# Shaping a minibinder against a C-type lectin domain

A protein surface that mixes aromatic rings, aliphatic side chains, charges and exposed backbone poses a chemical problem: a binder must cover the greasy parts without leaving polar groups buried and unpaired. Here that surface belongs to a C-type lectin domain-containing protein from Acrobeloides nanus, and the binder has 68 residues.

Target sequence: MNGFYFLVISILPIAISQCPSTGRLGPDNHCYAAYNSTGPGMPLDWTNAARYCRKLNGDLASIHDGFVNSFLWDWSKDPTVGDIWIGLYCSTSQTNDTYAWIDKSAYDYKNWVQLQTNCDKFGNACAYMQSQDGKWTTYLMCTFDAKSFICKF

Starting binder: MLKVRVLSMELSYHEESKIWKIIIYLEFEYGDNVHRSSSTVFAKTRKGVIKKAEEFLERLKKEVEEAN

In silico complex, binder last:
């Protein structure tokens, strides 16, 4: 009778890549969700938008190529969405102020309206994508103006 | 010293969503730097979106004064 058989259950990774009910799968296989001006408690300033995405276990969207940029821009063309906060902000340090993605991904792709090399609290604090051309610019005072935004999961 | 001025405003109505929108184009000046941004307000009525734009501009004026 019986050798003890050891059943190895291979735990298949449960794909947690399901989008929220309003989300879309991007060309990078990440899930994105837009939070527009008509939603409850919307729109939000950059800081509160970043917190909102983080509470959902995501971040304000980071952008690493023209394909993702175009995907988000197409979404921004919806009049109820319009301009969108993206996850780029002025990261200050003792040695240098630099732009950084809030999800800590590499700053390896740029699509600015105008050349942006440095940042400060008055002119280069937090970035949004313009719905008219899909290019990026900044807003002063990251806790002041409210916009639609997109979370990345 | 930080200064701000309104360059223009654009009023529009979106039929599908039935939303009034005002885009407020801004220019900030601080030291030798000039920076342009825009803000948007929304409402279900034309009168409401104009009121929101007025409230936004009053809030903006106070915020700029406090930064100085």
């Amino acid at each position: 009778m019986n050798g003890f058989y050891f059943l190895v259950i291979s735990i298949l990774p449960i794909a947690i890549s399901q989008c929220p009910s309003t989300g879309r799968l991007g060309p990078d296989n990440h899930c994105y969700a837009a939070y527009n001006s008509t939603g409850p408690g919307m729109p939000l300033d950059w800081t509160n938008a970043a917190r909102y995405c983080r509470k959902l276990n995501g971040d304000l969207a980071s952008i690493h190529d023209g394909f993702v940029n175009s995907f988000l821009w197409d979404w921004s063309k919806d009049p109820t969405v319009g301009d969108i906060w993206i996850g780029l902000y002025c990261s200050t340090s003792q040695t240098n102020d630099t732009y950084a993605w809030i999800d800590k991904s590499a700053y390896d792709y740029k699509n600015w309206v105008q050349l942006q090399t440095n940042c400060d609290k008055f002119g280069n604090a937090c970035a949004y994508m313009q719905s008219q051309d899909g290019k990026w610019t900044t807003y002063l005072m990251c806790t002041f103006d409210a916009k639609s935004f997109i979370c990345k999961f | 010293m930080l200064k701000v001025r309104v360059l223009s405003m654009e009023l529009s109505y979106h039929e599908e969503s039935k939303i009034w929108k005002i885009i407020i184009y801004l220019e900030f000046e601080y030291g030798d730097n000039v920076h342009r941004s825009s803000s948007t307000v929304f409402a279900k009525t034309r009168k409401g979106v104009i009121k929101k734009a007025e409230e936004f501009l009053e809030r903006l004026k106070k915020e700029v004064e406090e930064a100085n």

Every structure and binding verdict here comes from computation rather than measurement. Each round mutates the baseline, meaning the best binder so far.

## Round 1: F28Q and N33F

Versus the baseline, the F28Q/N33F variant is probably the weaker binder. On strand 2, Q28 trades phenylalanine's packing against target M141 for a hydrogen bond to the target L140 backbone. On strand 3, F33 only grazes target N118 and D120, while binder H35 and S37 lose their bonds to the target T138 backbone.

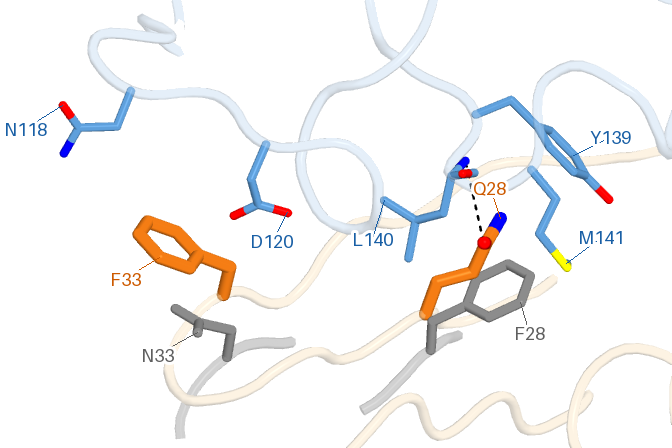
F28Q and N33F near target N118, D120, L140 and M141, with old side chains gray, new ones orange and target residues blue. Throughout, dashed lines are the polar contacts of just the one model drawn; the description keeps to bonds found in a majority of the models.

## Round 2: S38H and K62A

Our model estimates that S38H with K62A diminishes binding. On strand 4, H38 keeps serine's hydrogen bonds and adds packing against target D83, Y128 and Q130, but binder S37 loses its bond to target T138. Helix position 62 makes no lasting contact either way. The added bulk may disturb the neighboring loop.

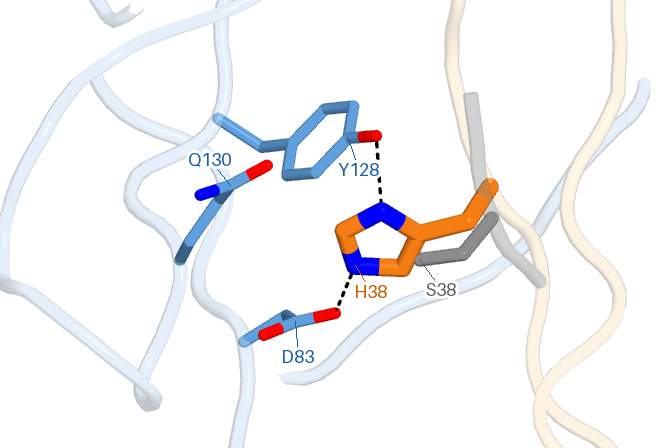
S38H beside target D83, Y128 and Q130.

## Round 3: H14I and F56N

Variant H14I/F56N shows a large loss in predicted affinity. In the baseline, H14 on strand 1 rests against target P79, and F56 on the helix against target F144. The variant cannot be placed reliably. Losing aromatic packing is a plausible cause, though either mutation could be responsible.

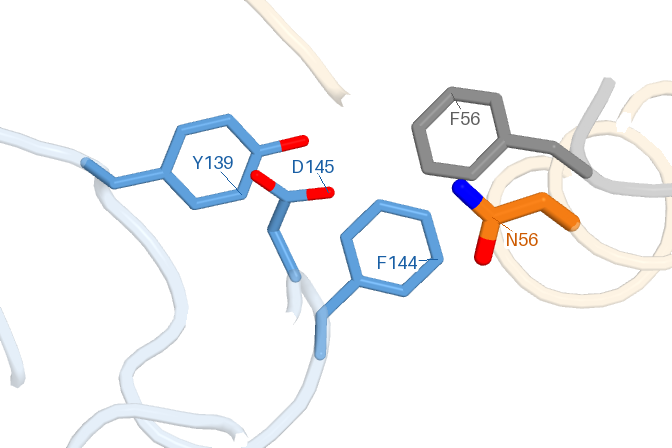
F56N beside target Y139, F144 and D145.

## Round 4: F28Q and H35V

If F28Q and H35V are made, the binder is expected to bind better. On strand 3, V35 gives up histidine's hydrogen bonds to target T138 for hydrophobic contact with target L140. Q28 again bonds to the L140 backbone and also meets target Y139. Binder R36 gains a backbone bond to target T137, while binder S38 loses its bond to target D83.

F28Q also appeared in round 1, so the difference points to adding V35, retaining N33, or both. This variant becomes the baseline.

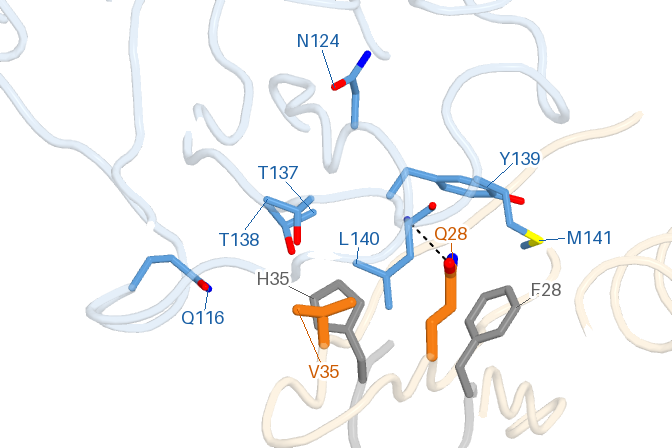
H35V and F28Q near target T137, T138, Y139, L140 and M141.

## Round 5: Q28V and Y30L

Against the new baseline, Q28V/Y30L is predicted to be a far weaker binder. V28 still touches target L140 but loses the backbone bond and target Y139. Further along strand 2, Y30 lay against target D120 and F122, whereas L30 scarcely reaches the surface. Both replacements may be too small.

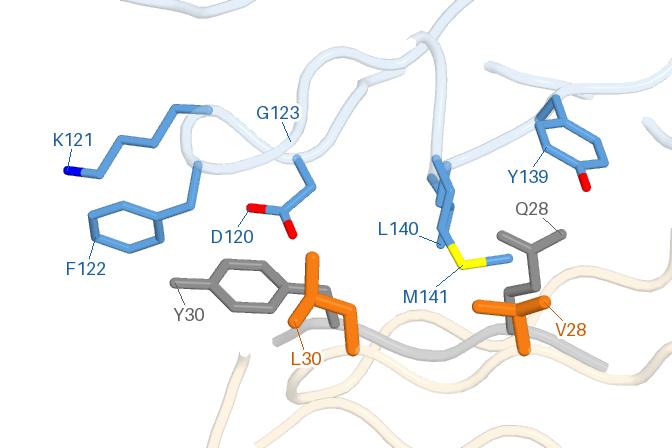
Q28V and Y30L near target D120, F122, Y139 and L140.

## Round 6: S39M

The model estimates that S39M sharply reduces binding. The hydroxyl of S39, on strand 4, hydrogen-bonds to target Y139 and D145, and with methionine no dependable bound arrangement emerges. This single mutation suggests that the position needs a small polar side chain.

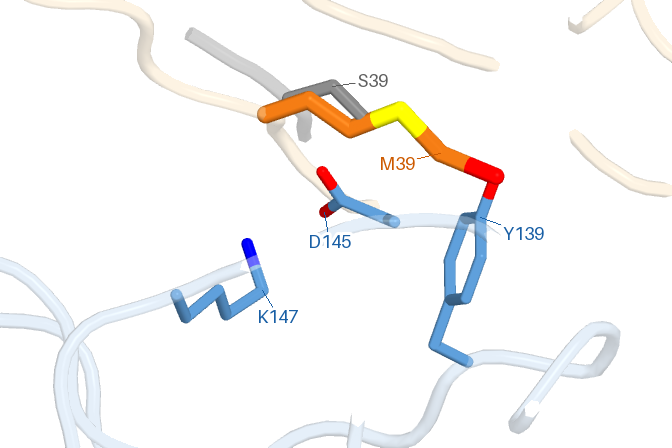
S39M beside target Y139, D145 and K147.

## Round 7: H14Y and F56V

For H14Y with F56V, the computed result is a loss in affinity. Y14 still meets target P79, and V56 still meets target F144, but binder Y30 loses touch with target D120. As in round 3, removing the ring at 56 may be costly, although position 14 changes both times.

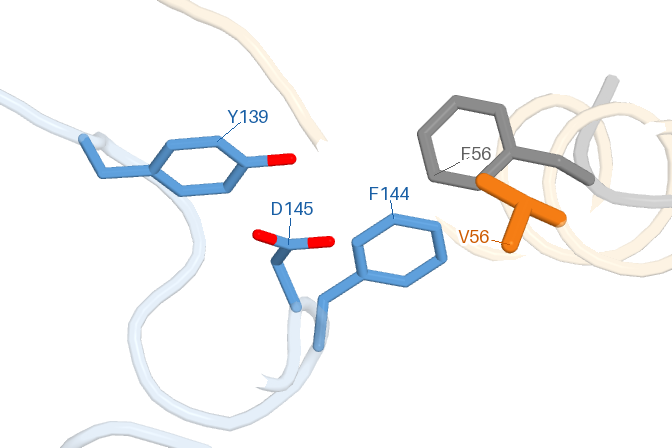
F56V beside target Y139, F144 and D145.

## Round 8: E29D and S38V

With E29D and S38V, the binder is expected to bind far worse. E29 on strand 2 only brushes target L140, whereas the S38 backbone bonds to target Y128 and K147. The variant has no trustworthy placement. Branched valine may crowd those bonds, but its effect cannot be separated from that of E29D.

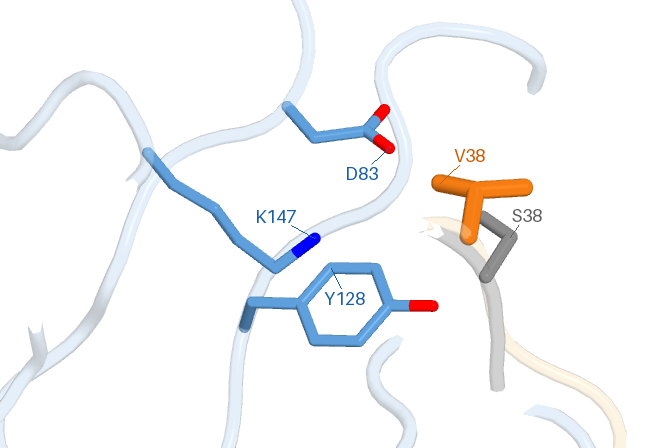
S38V beside target D83, Y128 and K147.

## Round 9: E63D

Compared with the baseline, E63D is predicted to be much the weaker binder. Both acids touch target F144 from the helix, but binder L60 loses target M141 and binder N33 loses target C119. The shorter side chain may reseat the helix, though the contacts hardly explain so large a drop.

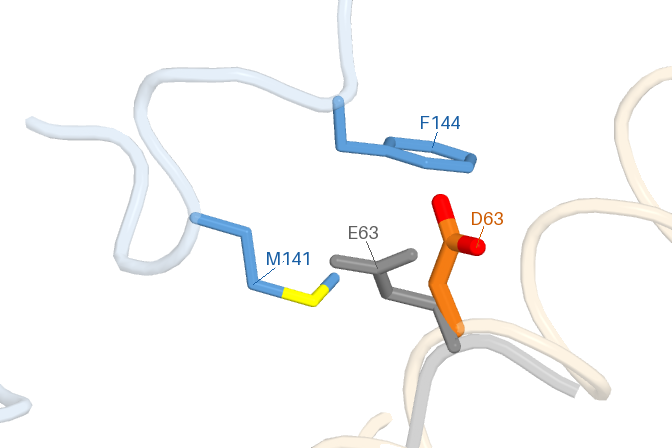
E63D beside target M141 and F144.

## Round 10: Q28W and Y30I

Our model estimates that Q28W with Y30I weakens binding. W28 spreads over target Y139, L140 and M141 without glutamine's hydrogen bond. I30 gives up tyrosine's packing against target D120 and F122. Together with round 5, this suggests that an aliphatic side chain is a poor substitute for the ring at 30.

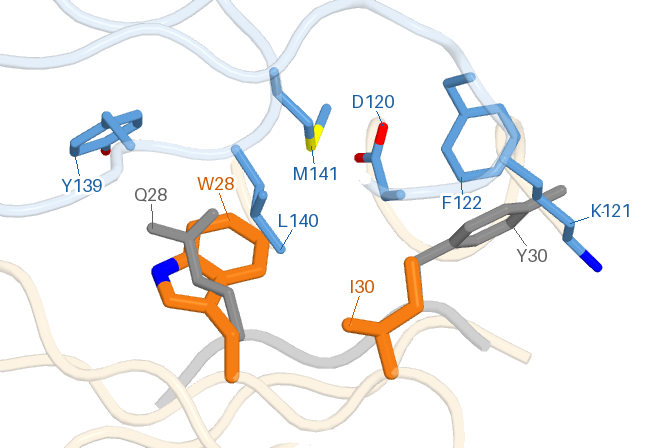
Q28W and Y30I near target D120, F122, Y139, L140 and M141.

## Round 11: V4A and L26Y

Variant V4A/L26Y shows a loss in modelled affinity. On strand 1, A4 no longer reaches target M141. On strand 2, Y26 keeps leucine's contact with target Y139 and adds a hydrogen bond to it, while binder S39 loses its own. The new bond may simply displace a useful one.

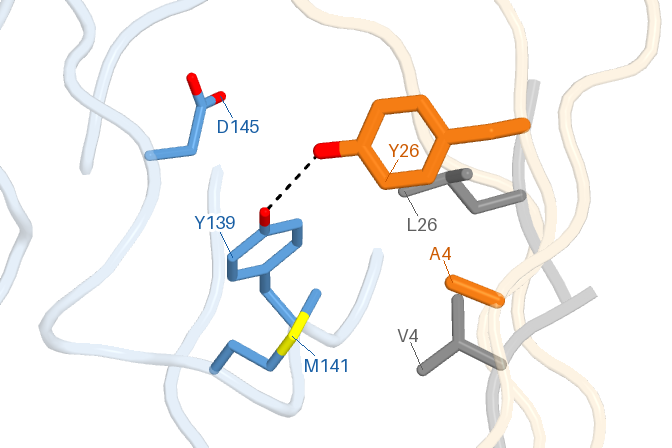
L26Y and V4A near target Y139, M141 and D145.

## Round 12: S17A and F42R

If S17A and F42R are made, the binder is predicted to bind better. Neither position holds a steady contact in the baseline. Now A17, in a loop, rests against target P79, and R42, on strand 4, against target S37. Either may help by extending the interface, and both join the baseline.

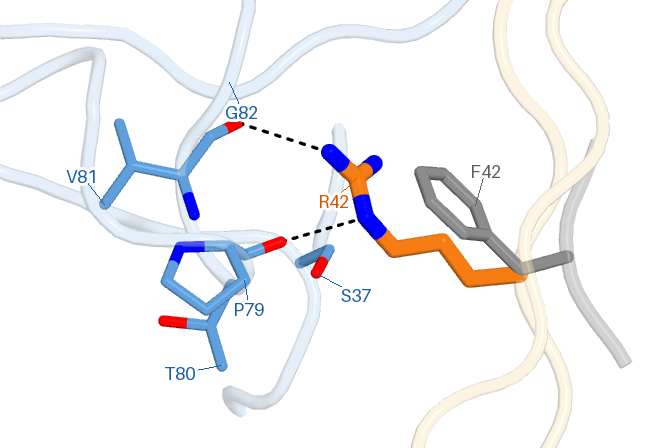
F42R near target S37, P79, T80, V81 and G82.

## Round 13: L60W

Versus this baseline, L60W is predicted to be the weaker binder. Leucine touches target F144 from the helix, while tryptophan also reaches target M141 and Y139 and hydrogen-bonds to the latter. These richer contacts do not explain the loss; perhaps the indole fits only with strain.

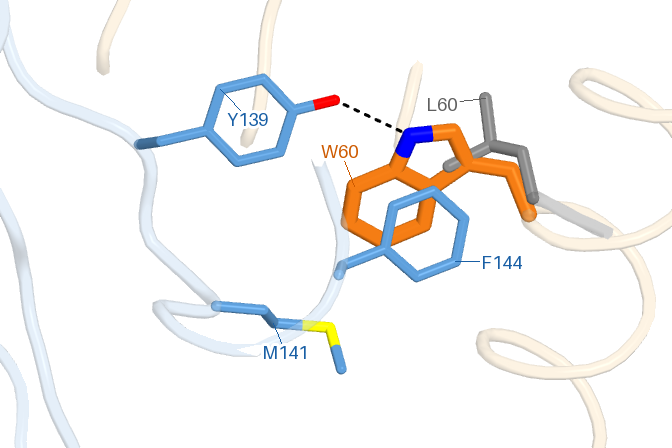
L60W beside target Y139, M141 and F144.

## Round 14: Q28L and E29R

The model estimates that Q28L with E29R diminishes binding. L28 keeps contact with target L140 but, like V28, loses target Y139 and the backbone bond. Position 29 only skims L140 before and after. Reduced packing or the charge reversal could account for the result.

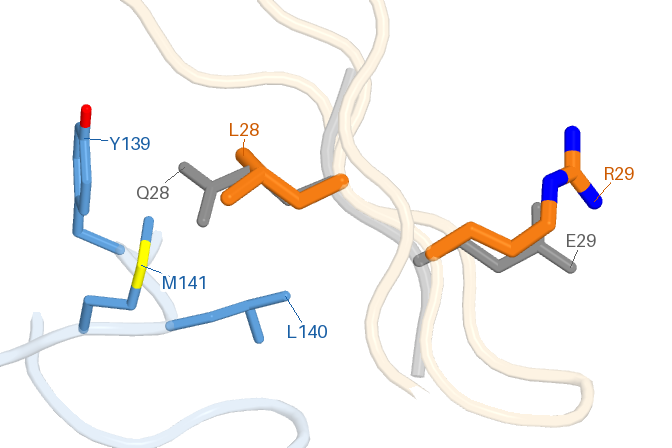
Q28L and E29R near target Y139, L140 and M141.

## Round 15: Q28M

Variant Q28M shows essentially no change in predicted affinity. Methionine forfeits the bond to the target L140 backbone but covers target Y139, L140 and M141. Packing by a long, flexible side chain can apparently stand in for that bond. The baseline keeps Q28.

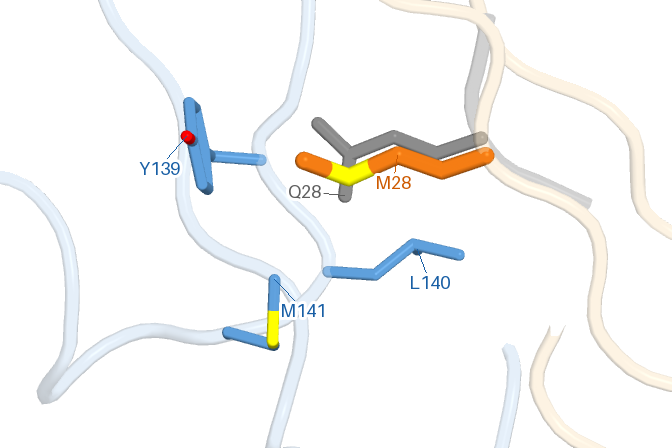
Q28M beside target Y139, L140 and M141.

## Round 16: S37P

With S37P, the binder is expected to bind better. Like serine, proline at this loop position lies against target Y128 and Y139. Binder V35 gains contact with target T138, while R36 loses its bond to target T137 and R42 leaves target S37. Proline may stiffen the loop and offer the tyrosines a better nonpolar surface. The mutation is kept.

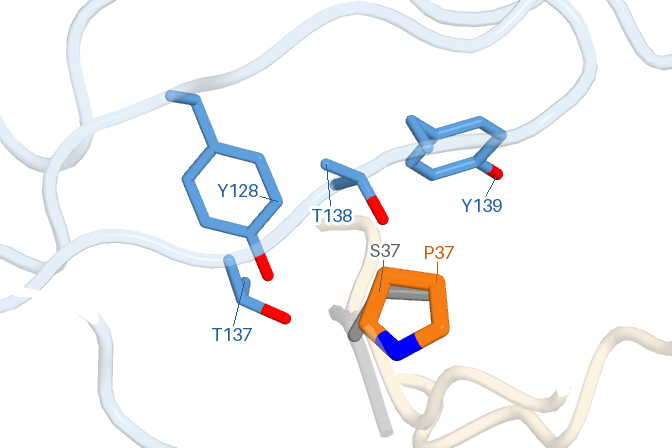
S37P near target Y128, T137, T138 and Y139.

## What this target wants

The best design carries S17A, F28Q, H35V, S37P and F42R. It is predicted to bind far better than the start, with a confidently modelled interface.

Final binder: MLKVRVLSMELSYHEEAKIWKIIIYLEQEYGDNVVRPSSTVRAKTRKGVIKKAEEFLERLKKEVEEAN

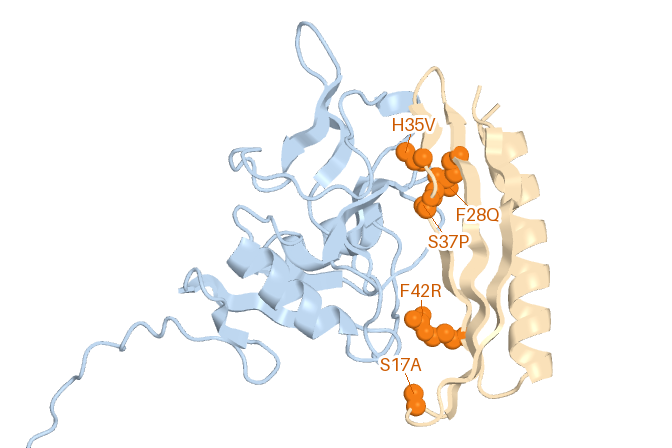
The final complex, with the target pale blue, the binder pale orange and side chains that differ from the start as orange spheres.

The predictions favor a binder that covers target Y139, L140, M141 and F144. On the binder's strands, this means leucine at 26, a long unbranched glutamine or methionine at 28, and probably valine at 35, with the Y30 ring against target D120 and F122. On its helix, F56, R59, L60 and E63 gather around target F144.

Near target Y128, Y139, D145 and K147, the predictions favor compact binder residues: proline at 37, serine at 38 bonding through its backbone, and serine at 39 bonding through its hydroxyl.

The clearest things to avoid are methionine at 39, aspartate at 63 and tryptophan at 60. Paired mutations also argue, less directly, against enlarging 38 or removing the rings at 30 and 56. On this surface, added contacts alone do not ensure better predicted binding.